User: The target is a plasmid stabilization protein from Bacteroidota: MKTKIKEFIGEIENAETIDEIHNVKKLKGYSTAYRWRTGDYRLGFYKDDNGIELARFVKRNDIYKVFP

The starting design is a 77-residue minibinder: MEIIARLFRKGKNLYLVTFDENGKPFVHKYDRNTGSLTLVAKSSKSYDYDEKDPEKRRKVREEVAKEFGLEDYPKIQ

Here is the predicted structure of the unmutated complex.
């Protein structure tokens, strides 16, 4: 779990735009909600003008039951 | 497993703040060379975090930043 979070932080640090990060998708119908895919897991996060907030890290079948 | 965490910075240094089940914050410093997270601060103060409420997310972010002297993470486009 911490290894995947460290990986995601590295992706953010190396990117100028969210579109540069592979496996990221903005959630339809939400202004700031995104998900990052890694294997069978999904990281639900918020991104706005003030920063990034990691909300959920769960299996793919569970992500939209709990996030956003 | 679930995570509740917020990215902050202070100068060139990057920090990840996590919250335990009681809303108490733990501040981790991110090492860009190794990708490691190291606990560097914590508090007994409990924050009323609710990931589904944008106003509570903003309020907690501002209060945590003030408590630990942190700044908002730079905007990614």
């Amino acid at each position: 779990m911490k290894t995947k979070i460290k990986e995601f932080i590295g992706e953010i640090e190396n990117a100028e735009t969210i579109d540069e990060i592979h496996n990221v998708k903005k959630l339809k119908g939400y202004s700031t909600a995104y998900r990052w895919r890694t294997g069978d897991y999904r990281l639900g996060f918020y991104k706005d003008d003030n920063g990034i907030e990691l909300a959920r890290f769960v299996k793919r079948n569970d992500i939209y039951k709990v996030f956003p | 497993m679930e995570i509740i965490a917020r990215l902050f910075r202070k100068g060139k240094n990057l920090y990840l703040v996590t919250f335990d089940e009681n809303g108490k914050p733990f501040v981790h410093k991110y090492d860009r060379n190794t990708g490691s997270l190291t606990l560097v601060a914590k508090s007994s103060k409990s924050y009323d975090y609710d990931e589904k409420d944008p106003e509570k997310r903003r309020k907690v972010r501002e209060e945590v930043a003030k408590e630990f002297g942190l700044e908002d993470y730079p905007k990614i486009q």

Where do they meet?

Model: The binder's first strand pairs with the target strand carrying I52, E53 and L54. Beside it, a target helix presents K6, I9, I12 and E13, and the binder's tail reaches target E16, T17 and I18. All structures and outcomes here are computed, and none comes from an experiment.

User: What happens with the binder swaps E51A and Y73N?

Model: Both sit in loops. E51 has no stable contact, while Y73 rests on target I12 and hydrogen-bonds to E13. The pair is predicted to strengthen binding and becomes the running best. A51 grazes target Y46 and A55, N73 grazes D49 and N50, and binder I3 gains a backbone hydrogen bond with target A55. Longer strand pairing may explain the gain.

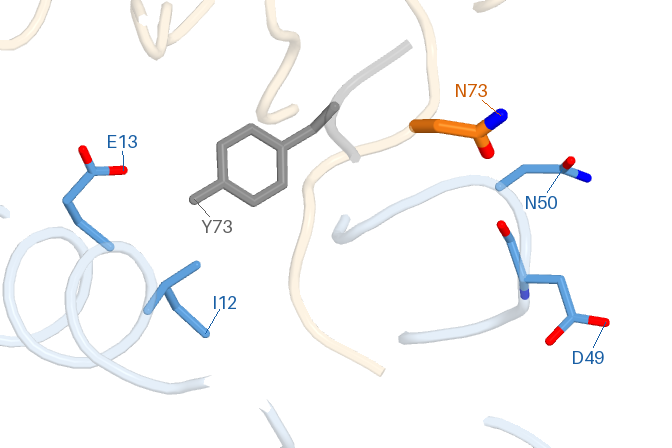
Y73N near target I12, E13, D49 and N50, with the old side chain gray, the new one orange and target residues blue. Throughout, dashed lines are the polar contacts of just the one model drawn; the description keeps to bonds found in a majority of the models.

User: Building on that, what about L16F, I76V and Q77M?

Model: L16, in the second strand, touches target I9. In the tail, I76 lies against target A15, T17 and I18, and Q77 pairs its backbone with E16 and I18. Computed binding goes down, so the variant is dropped. F16 reaches target I5, I9 and L54, but V76 only brushes I12 and I52, and M77 moves to K47. Losing the tail's hold probably outweighs the ring's added contact.

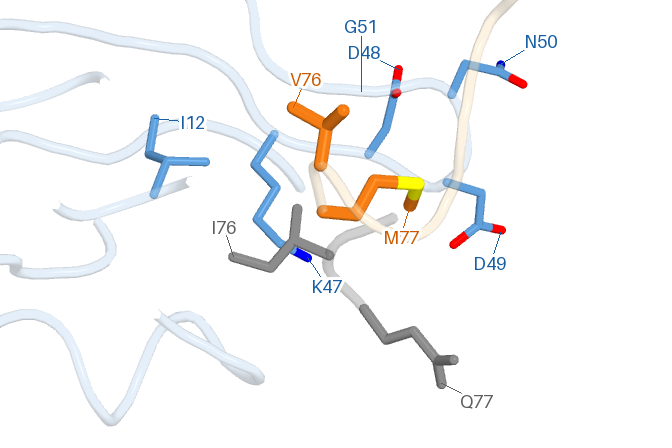
Q77M and I76V near target I12 and K47, with the old binder laid onto the new pose.

User: And E2P with N73P?

Model: These loop residues lie far apart in sequence, E2 against target R56 and N73 just reaching D49 and N50. The swaps are predicted to diminish binding and are not kept. P2 still meets target R56 and P73 meets G51, but binder M1 and I3 lose their backbone bonds to target F57 and A55. Proline's restricted backbone may disturb the pairing around position 2.

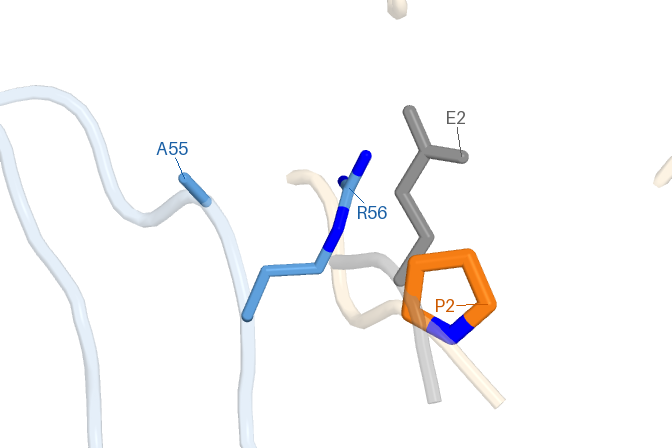
E2P beside target A55 and R56.

User: How do L37N, R57K and K75N fare?

Model: L37, in the fourth strand, covers target K6 and I9. Helix residue R57 lies on target Y46 and forms a salt bridge with E53, and loop residue K75 skims target E16. Computed binding falls steeply, leaving the running best unchanged. The variant has no reliable modelled placement, so contacts cannot tell us which swap is responsible.

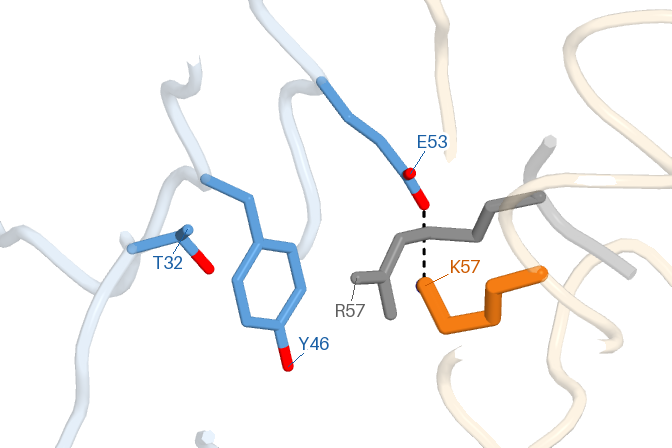
R57K with target T32, Y46 and E53.

User: What about Y30F, N73Y and K75R?

Model: Y30, in the third strand, contacts target I9, G10 and E13. N73 lightly touches target D49 and N50, as K75 does E16. This set is predicted to weaken binding and is discarded. F30 shifts to target K6 and I9, while Y73 and R75 both hydrogen-bond to target E13. Binder R9 loses its salt bridge to that glutamate, so the new partners may simply displace an existing one.

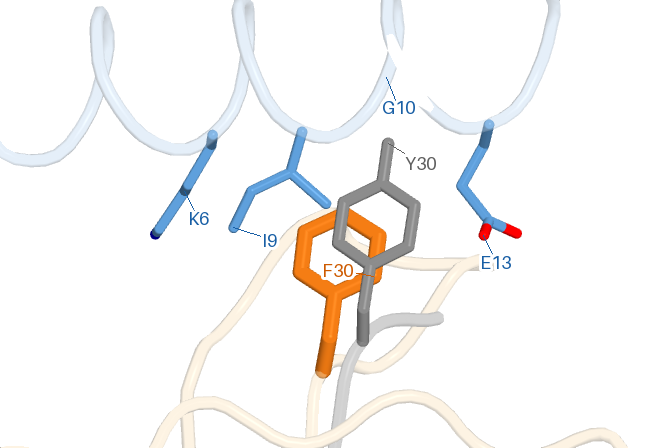
Y30F with target K6, I9, G10 and E13.

User: What comes of A5L, L37F, R61F and I76T?

Model: A5, in the first strand, pairs its backbone with target L54. L37 contacts target K6 and I9, helix residue R61 meets target N50, and I76 sits on target A15, T17 and I18. Predicted binding drops sharply, and none of the swaps is kept. No trustworthy arrangement of the complex emerges, which leaves the cause open.

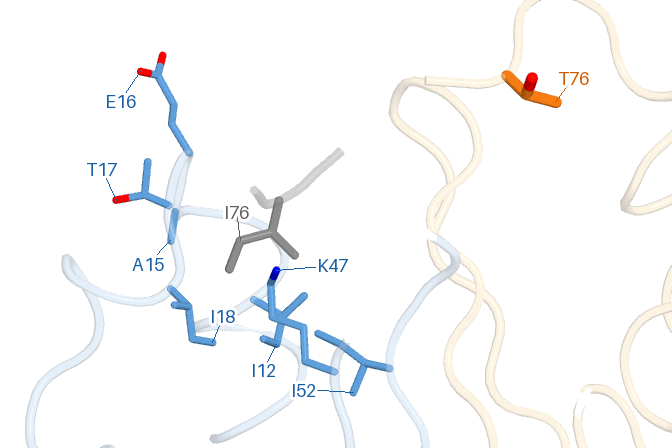
I76T near target A15, T17 and I18, with the variant laid onto the earlier design's pose.

User: And L14M, R32K, S36N and K75H?

Model: Second-strand L14 grazes target I9 and E13, and loop residue R32 forms a salt bridge with that E13. Fourth-strand S36 has no regular partner, and K75 skims target E16. Computed binding goes up, making this the running best. M14 settles against target I9, I12 and E13, and N36 hydrogen-bonds to target K6. K32 touches target E13 without the bridge, and H75 still skims E16. Broader contact with the target helix plausibly helps.

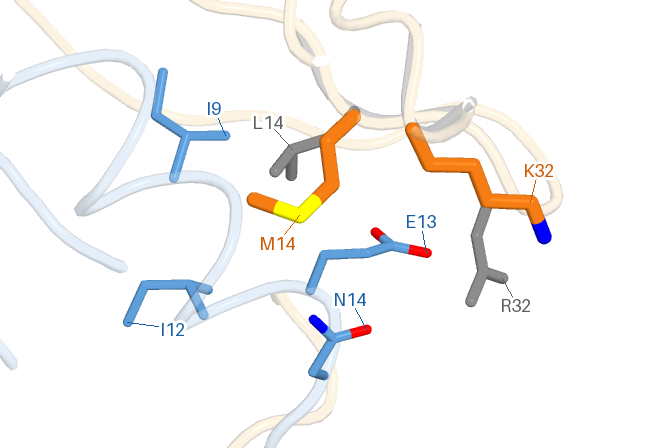
L14M and R32K with target I9, I12, E13 and N14.

User: What do I4N and M14L do?

Model: First-strand I4 only brushes target L54, while M14 contacts target I9, I12 and E13. Together the swaps are predicted to boost binding, and both carry forward. N4 also just brushes target L54, and L14 keeps only E13. These contacts do not explain the gain.

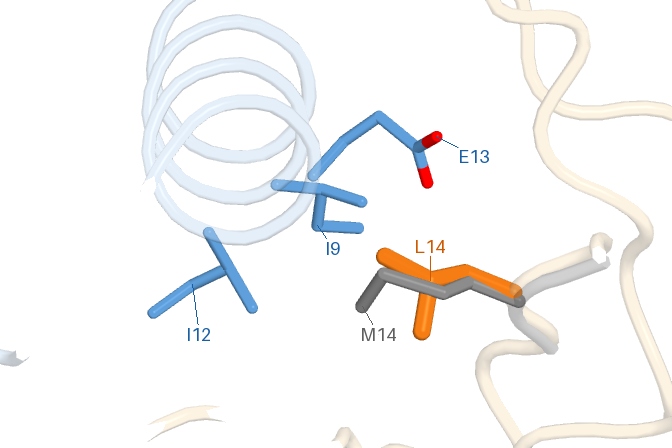
M14L with target I9, I12 and E13.

User: How about L7K, L14F and K52W?

Model: First-strand L7 nestles among target I9, I12 and I52 and pairs its backbone with I52. L14 touches target E13, and loop residue K52 sits near the similarly charged target R56. The variant is predicted to weaken binding greatly and is set aside. The binder shifts: K7 bridges to target E13, F14 loses contact, and W52 meets target P68. Putting a charge among three isoleucines is a likely cost.

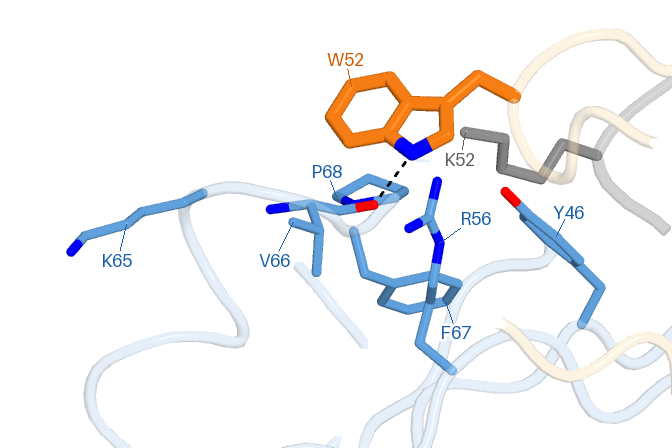
K52W near target Y46, R56, V66 and P68.

User: And M1Q with L7Y?

Model: Binder M1, at the chain's tip, touches the target's own M1 and shares a backbone bond with target F57. L7 occupies the isoleucine patch. Computed binding goes far down, so the running best stands. Both positions keep their backbone bonds, but Y7 hydrogen-bonds to target E13 and retains side-chain packing only with I9. Binder Y30 also loses target G10 and E13. Tyrosine may be too bulky for this spot.

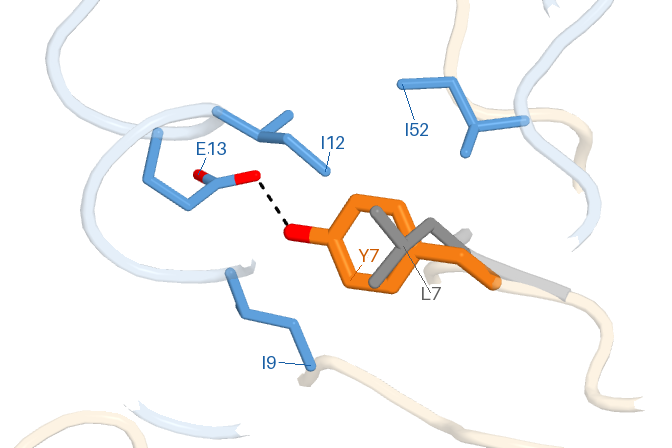
L7Y with target I9, I12, E13 and I52.

User: What happens with R6F, L16Y and L37R?

Model: First-strand R6 forms a salt bridge with target E53 and a hydrogen bond to the N50 backbone. L16 touches target I9, and L37 touches K6 and I9. The trio is predicted to strengthen binding and becomes the running best. F6 lies on target E53, Y16 meets target L54, and R37 has no lasting contact. Binder N4, N33 and N36 gain hydrogen bonds to target A55, K6 and K2, respectively. These may repay the lost bridge and some lost hydrophobic packing.

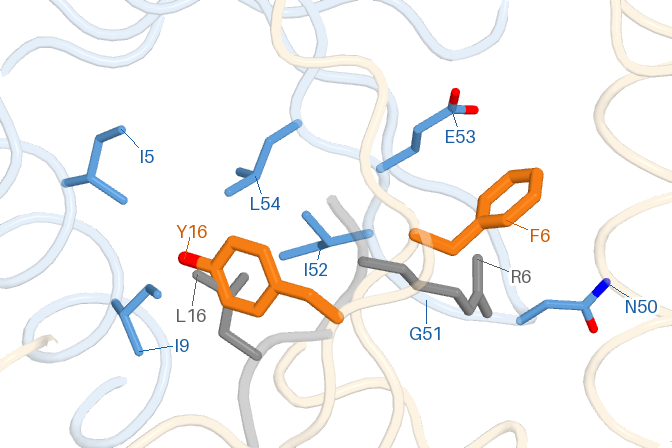
R6F and L16Y near target I9, N50, E53 and L54.

User: What about E2M, L7I and Y49M?

Model: E2 forms a salt bridge with target R56, L7 pairs with the target I52 backbone, and loop residue Y49 hydrogen-bonds to target E53. The swaps are predicted to diminish binding severely and are dropped. I7 contacts target I52 and L54, but M2 touches R56 without a bridge, M49 disengages, and binder N4 loses its bond to target A55. Methionine cannot replace either polar interaction, so the loss need not come from L7I.

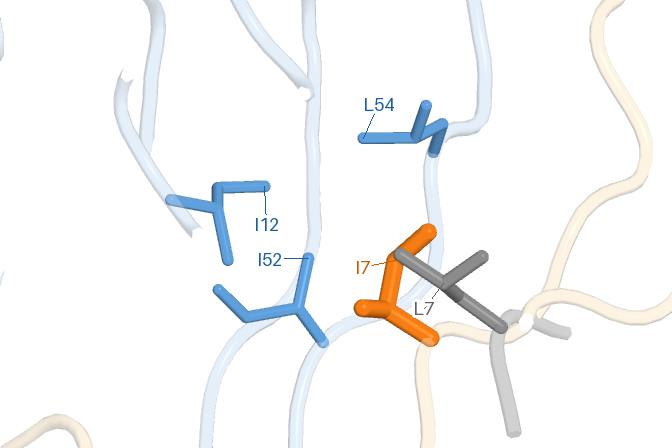
L7I with target I12, I52 and L54.

User: How do F6R and P74F fare?

Model: F6 rests on target E53, and loop residue P74 has no consistent contact. Computed binding declines, and the running best stays. R6 regains the bridge to target E53, while F74 contacts target I12, E13 and I52 and pairs with the I52 backbone. However, binder Y49 loses its bond to target E53, and Y16 leaves target L54. The new contacts may come at the expense of more useful ones.

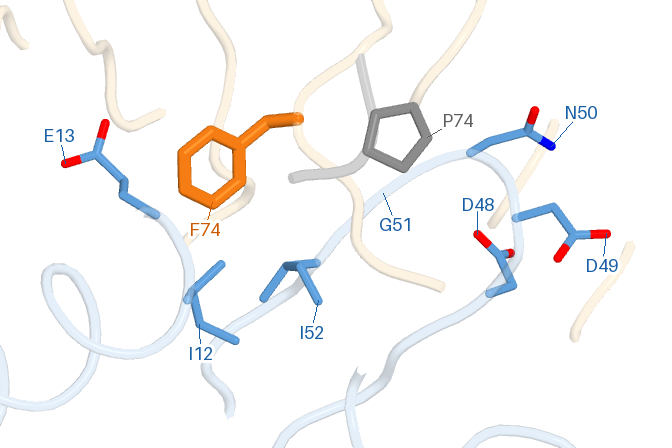
P74F near target I12, E13 and I52.

User: And F6R with H75S?

Model: F6 again starts on target E53, while H75 in the running best touches target I12 and hydrogen-bonds to E13. This pair is predicted to weaken binding substantially and is not kept. R6 turns to target N50, and S75 merely grazes E16 and D49. Binder R61 loses its hold on target N50, G51 and I52, suggesting that the two arginines compete here.

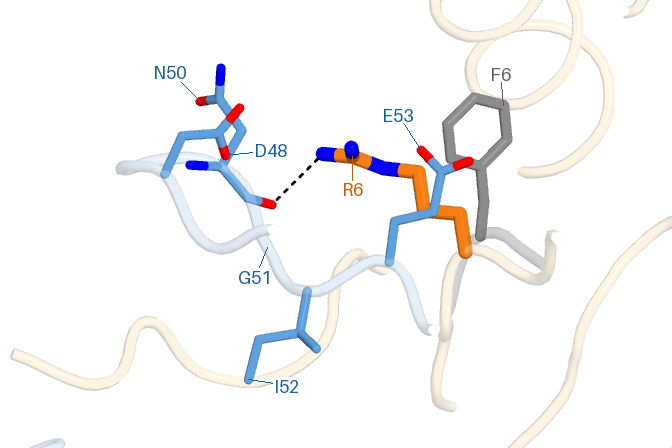
F6R near target N50, G51, I52 and E53.

User: What about R37L with H75S?

Model: R37 has no steady partner, and H75 engages target I12 and E13. Computed binding is about unchanged, so the running best remains. L37 recovers target K6 and I9, and S75 skims I12 and A15. Binder I3 gains hydrophobic contacts, but binder N4, K32 and N33 lose polar ones. The gains and losses seem to cancel.

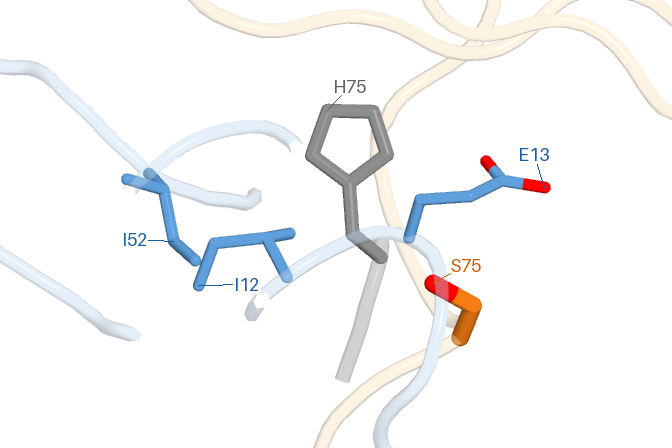
H75S with target I12, E13 and I52.

User: And Y16L with H75S?

Model: Y16 lies against target L54, with H75 on target I12 and E13. The pair is predicted to boost binding and becomes the running best. L16 only brushes target M1 and L54, and S75 brushes I12, E13 and A15, so the contacts offer no clear reason. Since H75S appears in a loss, a tie and a gain, the accompanying swaps probably set the direction.

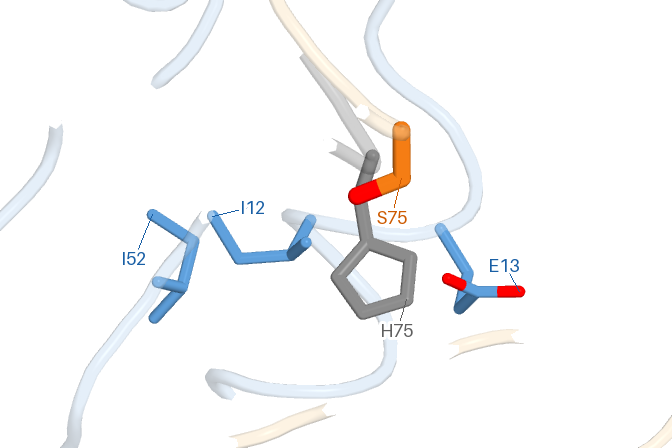
H75S beside target I12, E13 and I52.

User: What do G35N, A51M, K52R and R58A do?

Model: Fourth-strand G35 skims target M1 and K6. Loop residue A51 grazes target Y46, its neighbour K52 sits near target R56, and helix residue R58 just reaches target N50. Computed binding goes down sharply, and the running best is unchanged. M51 rests on target A55 and N35 brushes target K6, while R52 and A58 have no lasting partners. Binder M1 and I3 gain some packing, but binder N4 and N33 lose their backbone hydrogen bonds to target A55 and K6. The larger methionine may crowd the strand pairing, though no swap is isolated.

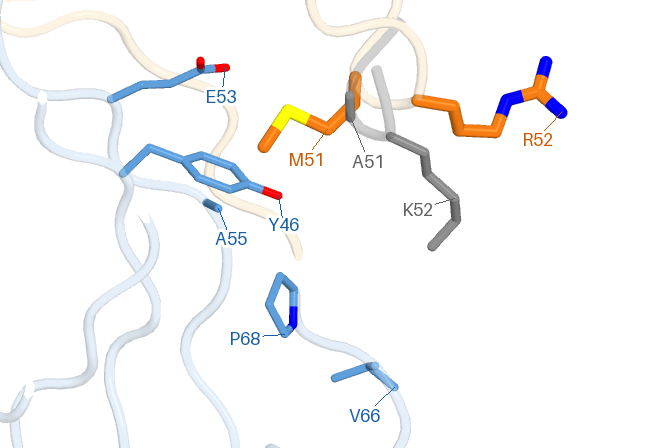
A51M and K52R near target Y46, E53, A55, V66 and P68.

User: Which design is best overall?

Model: It is the variant that brings in Y16L and H75S, with this sequence: MEINAFLFRKGKNLYLVTFDENGKPFVHKYDKNTGNRTLVAKSSKSYDYDAKDPEKRRKVREEVAKEFGLEDNPSIQ

It carries I4N, R6F, R32K, S36N, L37R, E51A, Y73N and K75S, with positions 14 and 16 back at leucine. Its predicted binding is far stronger than the starting design's, and its interface is modelled with confidence.

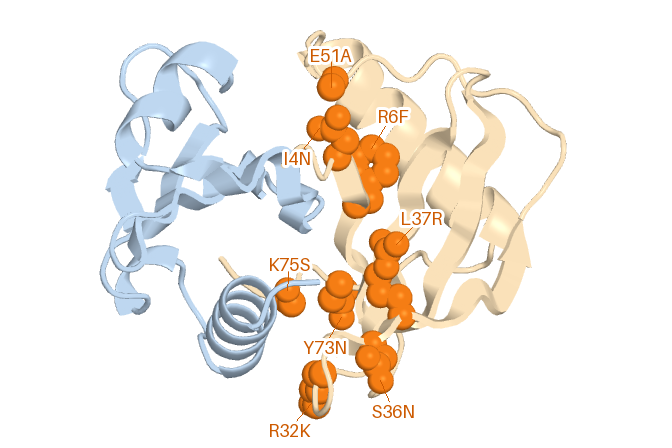
The whole final complex, with the target pale blue, the binder pale orange and side chains that differ from the start as orange spheres.

User: What does this target want from a binder?

Model: The predictions favor backbone pairing between binder residues 1 to 7 and target I52, L54, A55 and F57. Side-chain preferences are less certain, because every variant combines swaps. Leucine is favored at binder position 7, against target I52, and phenylalanine over arginine at 6, even beside the acidic target E53.

Around that strand, they favor complementary polar groups: binder E2 for target R56, binder Y49 and R57 for target E53, and binder R61 for the backbone of target N50 and I52. Binder L14 and Y30 supply aliphatic and aromatic surfaces for the target helix. In the tail, hydrophobic I76 fits among target T17, I18, I21, K47 and I52, while Q77 pairs its backbone with target E16 and I18.

The predictions argue against proline at binder position 2, a charge or large ring at 7, a smaller side chain at 76, and removing the polar partners of target E53 and R56 together. They tend to favor swaps that preserve the strand pairing and the tail's hold over those that add local contact at their expense.